# Fitting an antibody to an AraC family regulator

A histidine on one of the target's helices offers a binder two kinds of contact: a flat ring to lean on and nitrogens for hydrogen bonds. It belongs to an AraC family transcriptional regulator from Apibacter adventoris, and our binder is an antibody Fv. Every structure and change in binding here is a computer prediction, not an experimental observation.

Target, possibly a single domain: MKLSVIREVRTNNFNDSEIINKIQTLWNDSMQDIQKLNYKGNIYGVYHKYESNYKGDYTVSIMIEDNKKGIELSLENYKIFNEEKTDKESVFLTWHKIWKLEEDGKLHRAYTYDFEKYDPSGRIEIYIKEK

Starting antibody: VH: DVQLQESGPSLVKPSQTLSLTCSVTGDSITIESWSWIRKFPGNRLEYMGFVLDDGIAFYNPSLKSRISITRDTSKNQYYLDLNSVTTEDTATYYCANLPNNYWGQGTLVTVSA VL: DIVLTQSPATLSVTPGNSVSLSCRASQSVLIYVHWYQQKSHESPRLLIKYTTELASGIPSRFSGSGSGTDFTLSINSVETEDFGMYFCQQAFQIIKTFGGGTKLEIK

Folding the sequences together gives this model.
């Protein structure tokens, strides 16, 4: 799968008081850029460049499919968490469940690339890379 | 069956802290987040923020550091604190769980000298 | 912030006629728009979720359509119980926003 970056921002789940502003601005600006491209495919919120685990700094990038200049991303060794058409609040709750599974030793994350996949029908899936 | 009820003062003076409680009754074990929404005179609605059962909260940036949303899961209660209020904070305040479509009946809070 | 603009501000209708209410977003929200009804002295009531999905217990005379930036709530054959305020809400962002509302009133 080849993805190209629209926009990205560096943040921290627990130590960045501006995280809500950063995430909302990231999505707002990216959606305007995507609209200008007349793109109708899947949209990805990609989490990468982890400093450590989910408590460390990371980069979140909004990406789209781009077979010409995208970066190659293998889909092997992913655990998929399915969300039906839900509010962003529910996506955030799913991330908390993922963190709890990790803390309980029931999920072994690689901390390379993880992503939210937004398809055109409104379905959201969260892909977590396993070791 | 889940019911939400807001409680607190109906009148608050400017510069004070507005403090409200949302009491939850019924079978709420699967519900993990709670929001506060307010309706201004003139029918404008504003989403204020939400809190998760683990205590992590997210706030509308327009309220910045004035807002705190907290919970006491042992009492099934969720709280709104809004600091340094002005007359512009006069509104009907609702607690809600939007994913499951639960709303309280709302409580009018008037901010007046 | 994502601004939702509802039009018209007030819509007068004779019961039995059909109406459409408009909600325009300042940027794409994909399909993440919900519609609420609010009558005087009541809490908001969810009508439509995710642009087109009828909420539980809502009569089939209500329907929704749209995507991206343009959304419509339709009421086929308005009944007297339908009068009140109607709000759209985007749920694409962590912090939701609501439209300014449309008042549906008897003509």

Antibody residues carry H: or L: for the heavy or light chain and are numbered sequentially along each; target residues have no prefix. Initially, the heavy chain's CDR-H2 loop covers that histidine, His96, while the light chain reaches Gln24, Met31 and the stretch from Lys85 to Glu89. Each round modifies the reference, the best design so far, and only improvements carry forward.

Round 1. With L:p.Ser28Asn/L:p.Gln93Glu, predicted affinity falls sharply. L:Gln93 in CDR-L3 hydrogen-bonds to Asn28 and the Gln24 backbone, whereas glutamate only brushes Phe92. L:28 goes from grazing Met31 and Gln35 to grazing Ile20. Glutamate lacks glutamine's hydrogen-bond donor, which may matter, but the whole antibody docks differently, obscuring any local cause.

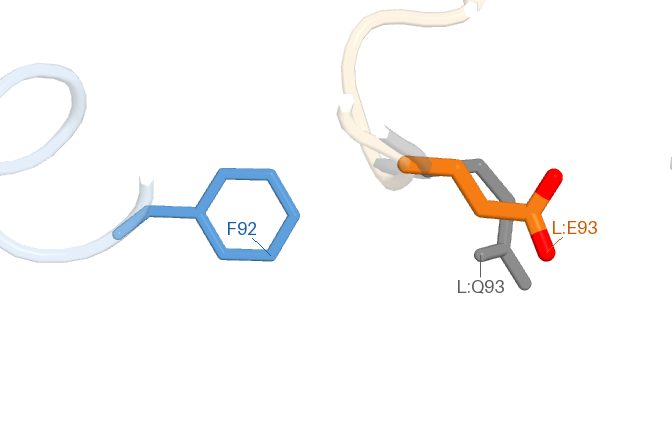
L:p.Gln93Glu near Phe92, with the old binder overlaid on the new pose, the old side chain gray, the new one orange and target residues blue. In every panel, a dashed line is a polar contact in that particular model; the text follows the consensus of the predictions, so the two can differ.

Round 2. The modelled interface improves with H:p.Asp53Phe/H:p.Pro99Ile. H:Asp53 has no stable contact, but phenylalanine lies against Leu93, His96 and Lys97. In CDR-H3, H:99 moves its contact from Glu89 to Ser90. Burying more of the helix surface plausibly helps, though the two contributions cannot be separated. This design becomes the reference.

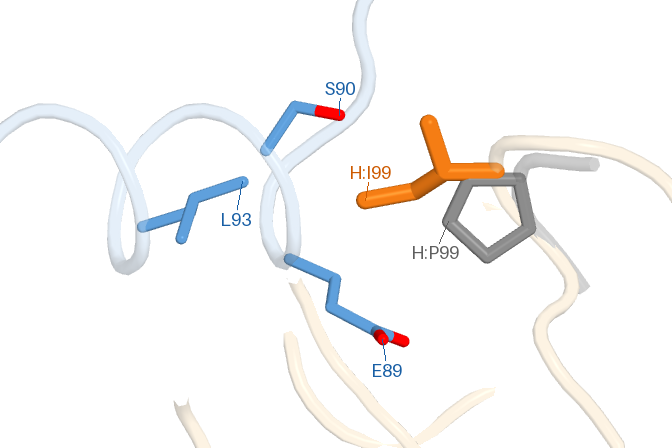
H:p.Pro99Ile with Glu89, Ser90 and Leu93.

Round 3. H:p.Phe58Tyr/L:p.Tyr32His is favored by the calculation. The tyrosine at H:58 keeps the contacts with Ile20, Phe92 and His96, and adds a hydrogen bond to His96. In CDR-L1, the smaller histidine gives up Ile124 and a bond to the Gly122 backbone, bonding instead to Asp87 and the Thr86 backbone. L:His34 also bonds to Asp87. Better polar pairing may explain the gain, and both replacements join the reference.

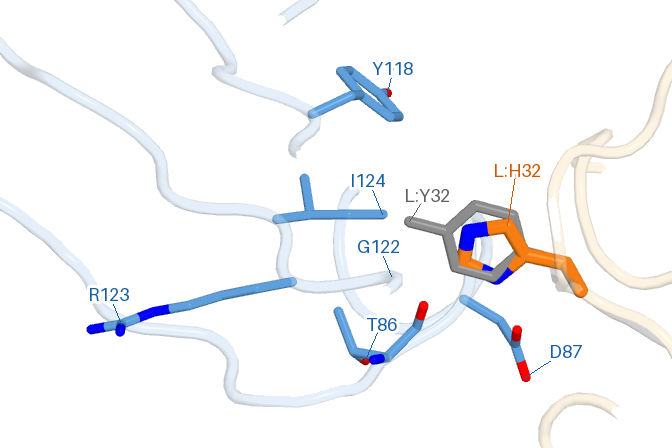
L:p.Tyr32His with Thr86, Asp87, Gly122 and Ile124.

Round 4. H:p.Leu52Ile/H:p.Tyr58Val lowers predicted affinity. Isoleucine retains leucine's contacts with Leu93 and His96 and adds Phe92. Valine still meets Ile20 and Phe92 but loses His96 entirely. Having neither ring nor hydroxyl, it is the likelier liability.

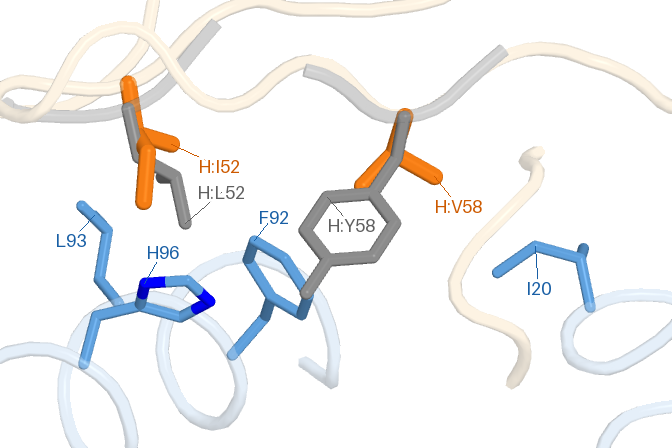
H:p.Leu52Ile/H:p.Tyr58Val with Ile20, Phe92, Leu93 and His96.

Round 5. After H:p.Ile99Leu/L:p.Ala91Asn, the modelled interface is about as good as before. Leucine rests on Ser90 as isoleucine does, and asparagine preserves alanine's Asp87 contact and backbone bond to Lys88. Asp87 loses its bonds to both light-chain histidines but gains a salt bridge to L:Lys96, perhaps an even trade.

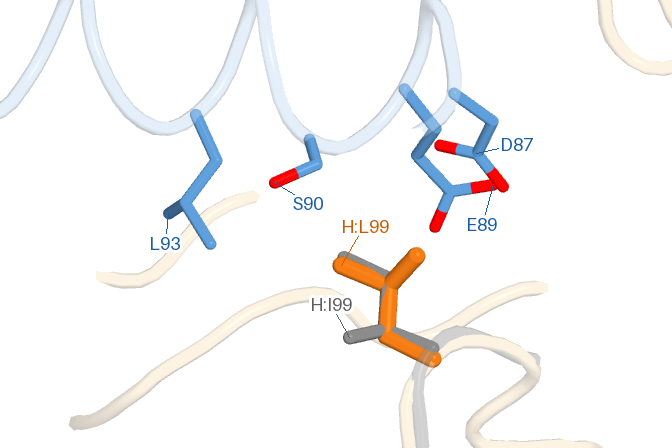
H:p.Ile99Leu with Asp87, Glu89, Ser90 and Leu93.

Round 6. The calculation disfavors H:p.Phe53Ser/L:p.Ile94Glu. Serine only skims Leu93, where phenylalanine covers three residues. L:Ile94 nestles among Ile20, Gln24, Lys88, Glu89 and Phe92; glutamate forms a salt bridge with Lys88 but loses Gln24 and Glu89. One charge pair seemingly cannot repay the hydrophobic surface surrendered at both positions.

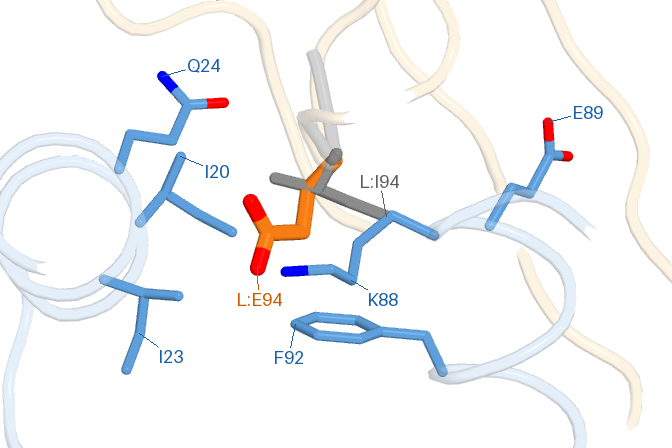
L:p.Ile94Glu with Ile20, Gln24, Lys88, Glu89 and Phe92.

Round 7. With H:p.Ser33Pro/L:p.Ile95Phe, the modelled interface deteriorates. Proline in CDR-H1 touches Glu89 and Leu93 but cannot donate serine's hydrogen bond to Glu89. Phenylalanine keeps Ile20 while losing isoleucine's contact and backbone bond with Gln24. Either missing bond could contribute.

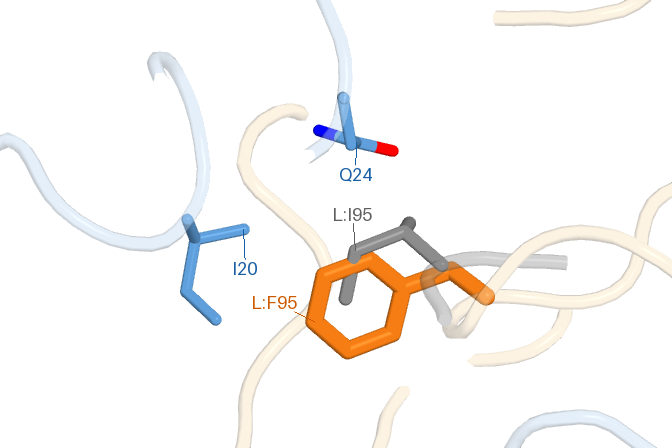
L:p.Ile95Phe with Ile20 and Gln24.

Round 8. Predicted affinity falls with H:p.Asp54Gln/L:p.Phe92Trp. H:Asp54 touches and hydrogen-bonds to His96, while glutamine merely grazes Lys100. Tryptophan keeps the Trp27 and Met31 contacts, adding Tyr118 and a backbone bond to Lys88. Releasing His96 may outweigh those additions, although the larger ring could also disturb nearby CDR-L1, which loses contacts.

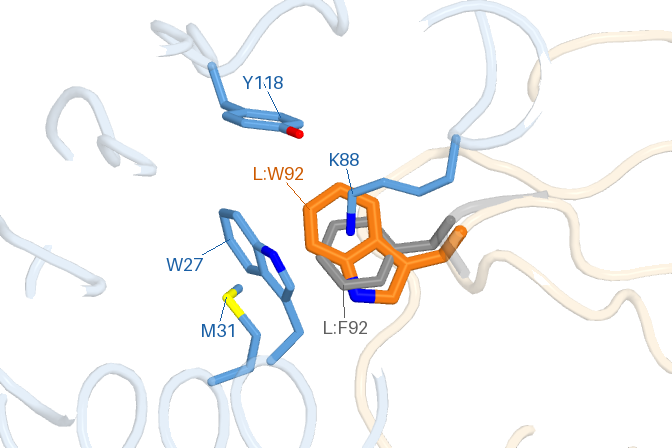
L:p.Phe92Trp with Trp27, Met31, Lys88 and Tyr118.

Round 9. H:p.Leu52Asn/L:p.Gln93Ile is strongly disfavored by the calculation. Asparagine hydrogen-bonds to His96 but abandons leucine's packing against it and Leu93. Isoleucine still touches Gln24, without glutamine's bond to its backbone. A polar group may be a poor substitute for hydrophobic cover at H:52, though both replacements remove something.

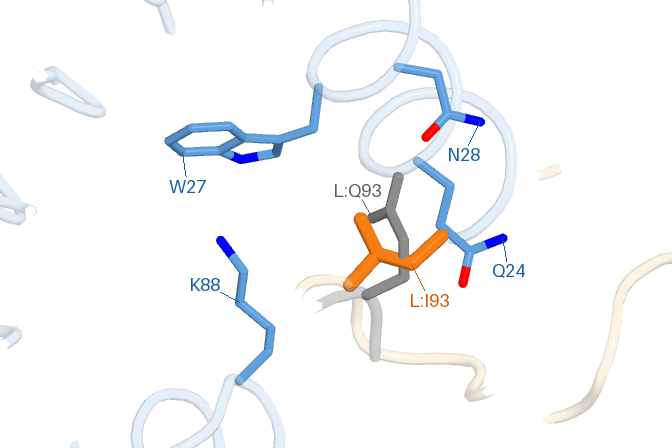
L:p.Gln93Ile with Gln24, Trp27, Asn28 and Lys88.

Round 10. H:p.Ser33Arg/H:p.Ile56Asn makes the modelled interface deteriorate. Despite its positive charge, arginine forms no salt bridge with Glu89. Like proline earlier, it touches Glu89 and Leu93 and loses serine's hydrogen bond, suggesting that a small donor fits better here. Asparagine keeps the His96 contact at H:56, with a less hydrophobic surface.

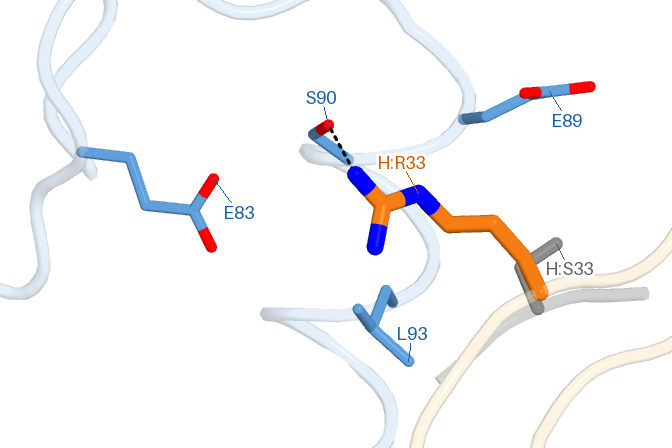
H:p.Ser33Arg with Glu83, Glu89, Ser90 and Leu93.

Round 11. L:p.Gln27His/L:p.Gln93Thr leaves predicted affinity essentially level. Histidine stays against Asn28 and threonine against Gln24, each without the glutamine's hydrogen bond. Those bonds appear dispensable, so losing the one from L:93 probably does not by itself explain rounds 1 and 9.

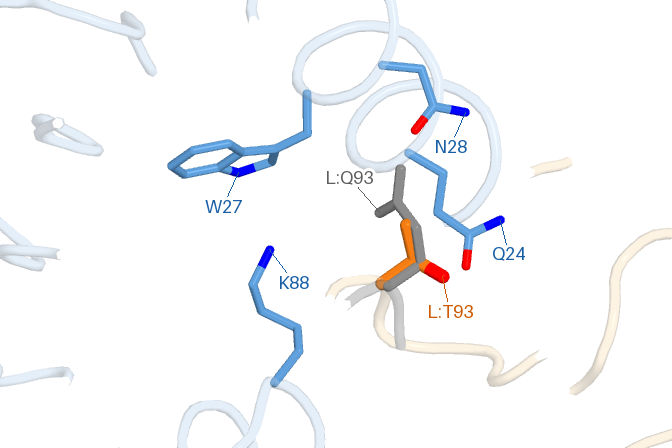
L:p.Gln93Thr with Gln24, Trp27, Asn28 and Lys88.

Round 12. The calculation is indifferent to H:p.Ile99Leu/L:p.Glu53Gln. Neutral glutamine in CDR-L2 loses the salt bridge to Lys85. Leucine keeps Ser90 and adds Asp87, Glu89 and a backbone bond to Lys85, which also bonds to H:Asn100. These new partners may compensate for the lost charge pair.

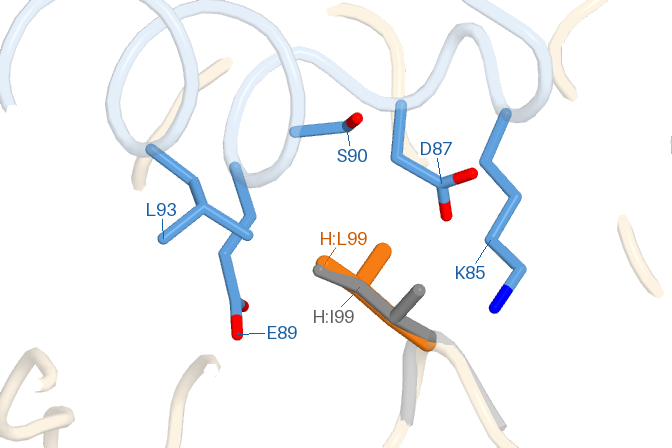
H:p.Ile99Leu with Lys85, Asp87, Glu89 and Ser90.

Round 13. With L:p.Ser28Thr/L:p.Lys96Arg, predicted affinity hardly moves. Threonine firms up serine's faint contact with Met31, and arginine bridges both Asp87 and Glu89, where lysine reaches only Glu89. Contacts with Ser121 and Lys85 lapse elsewhere. Either positive side chain seems to suit this acidic patch.

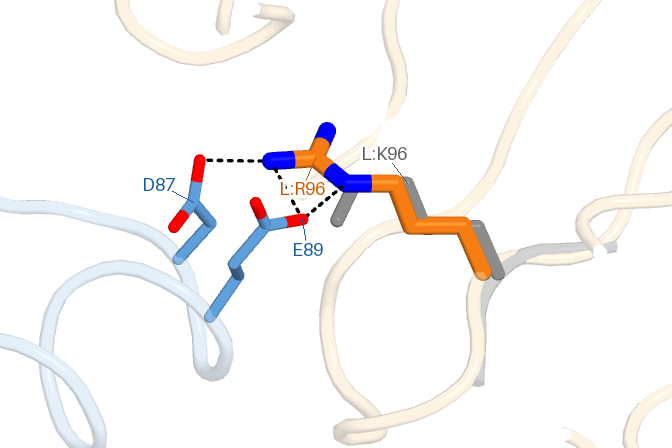
L:p.Lys96Arg with Asp87 and Glu89.

Round 14. The modelled interface deteriorates under H:p.Leu52Gly/H:p.Tyr58Trp. Glycine, lacking a side chain, loses His96 and scarcely reaches Leu93. Tryptophan covers Ile20, Phe92 and His96 as tyrosine does, but without the hydrogen bond. Both changes plausibly loosen the hold on His96.

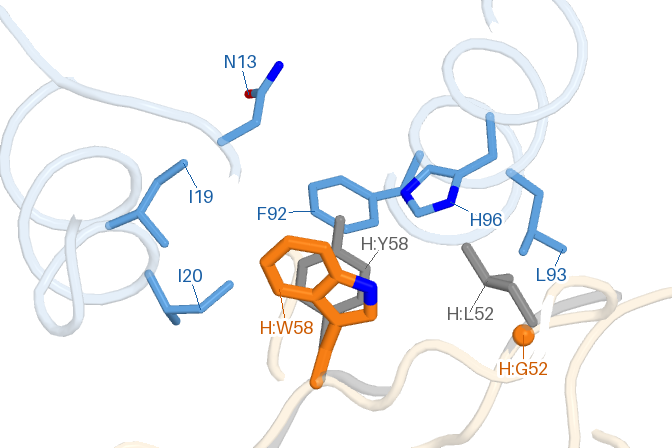
H:p.Leu52Gly/H:p.Tyr58Trp with Ile20, Phe92, Leu93 and His96.

Round 15. H:p.Leu52Thr/L:p.Ala91Phe is disfavored by the calculation. Threonine keeps both of leucine's partners, though it is smaller and more polar. Phenylalanine still touches Asp87 but loses the backbone bond to Lys88 that alanine and asparagine both make. Its bulk may crowd this loop, or threonine may cover the helix less well.

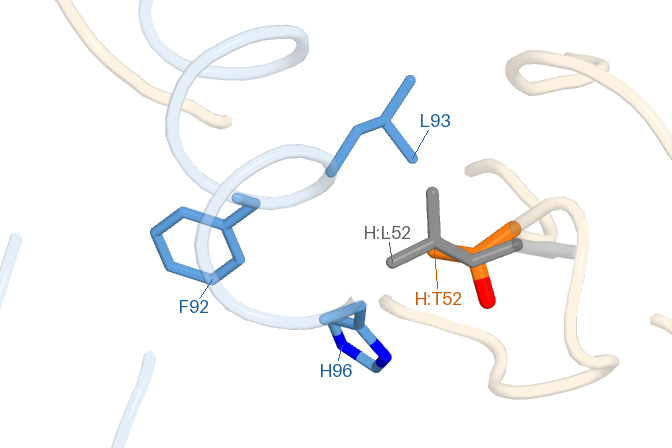
H:p.Leu52Thr with Phe92, Leu93 and His96.

Round 16. Predicted affinity falls steeply with H:p.Ile99Lys/L:p.Phe92Tyr. Lysine loses Ser90 and finds no lasting partner, despite the acidic residues nearby. Tyrosine leaves Trp27 and Met31 for Lys88, and L:Leu30 also loses Met31. Making two hydrophobic positions more polar probably undoes packing on both chains.

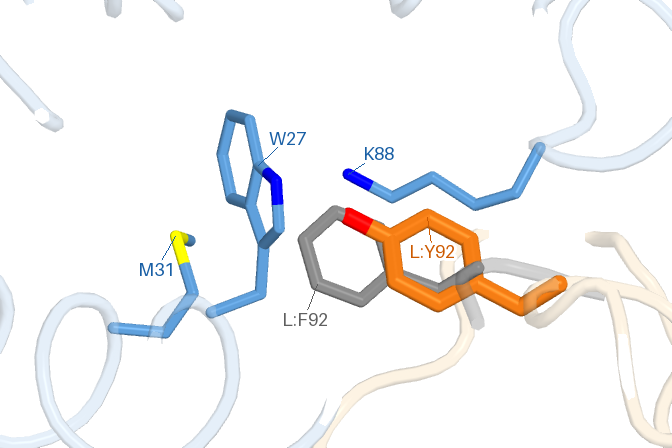
L:p.Phe92Tyr with Trp27, Met31 and Lys88.

The best design is the reference from round 3, carrying H:p.Asp53Phe/H:p.Phe58Tyr/H:p.Pro99Ile/L:p.Tyr32His. Its interface is confidently modelled, and its predicted affinity is far above that of the start.

Final antibody: VH: DVQLQESGPSLVKPSQTLSLTCSVTGDSITIESWSWIRKFPGNRLEYMGFVLFDGIAYYNPSLKSRISITRDTSKNQYYLDLNSVTTEDTATYYCANLINNYWGQGTLVTVSA VL: DIVLTQSPATLSVTPGNSVSLSCRASQSVLIHVHWYQQKSHESPRLLIKYTTELASGIPSRFSGSGSGTDFTLSINSVETEDFGMYFCQQAFQIIKTFGGGTKLEIK

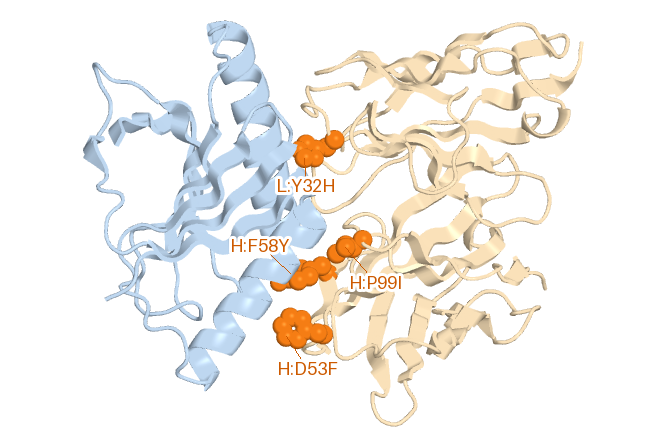
The final complex, with the target pale blue, the binder pale orange and side chains that differ from the start as orange spheres.

What does this target want? Replacements always come in pairs here, so preferences at single positions remain inferences. Around Phe92, Leu93 and His96, the predictions favor hydrophobic cover from H:Leu52, H:Phe53 and H:Ile56, with H:Asp54 and H:Tyr58 hydrogen-bonding to the histidine. They also favor isoleucine or leucine at H:99 against Ser90, L:Phe92 against Trp27 and Met31, and isoleucines at L:94 and L:95 near Ile20 and Gln24.

Around Asp87 and Glu89, the predictions favor compact donors at H:Ser33 and L:His32, a modest side chain at L:91, and lysine or arginine at L:96. Individual hydrogen bonds from L:27, L:32 and L:93 appear negotiable. The calculation generally disfavors shrinking the residues over His96, putting charge into hydrophobic positions, and forcing larger rings into CDR-L3.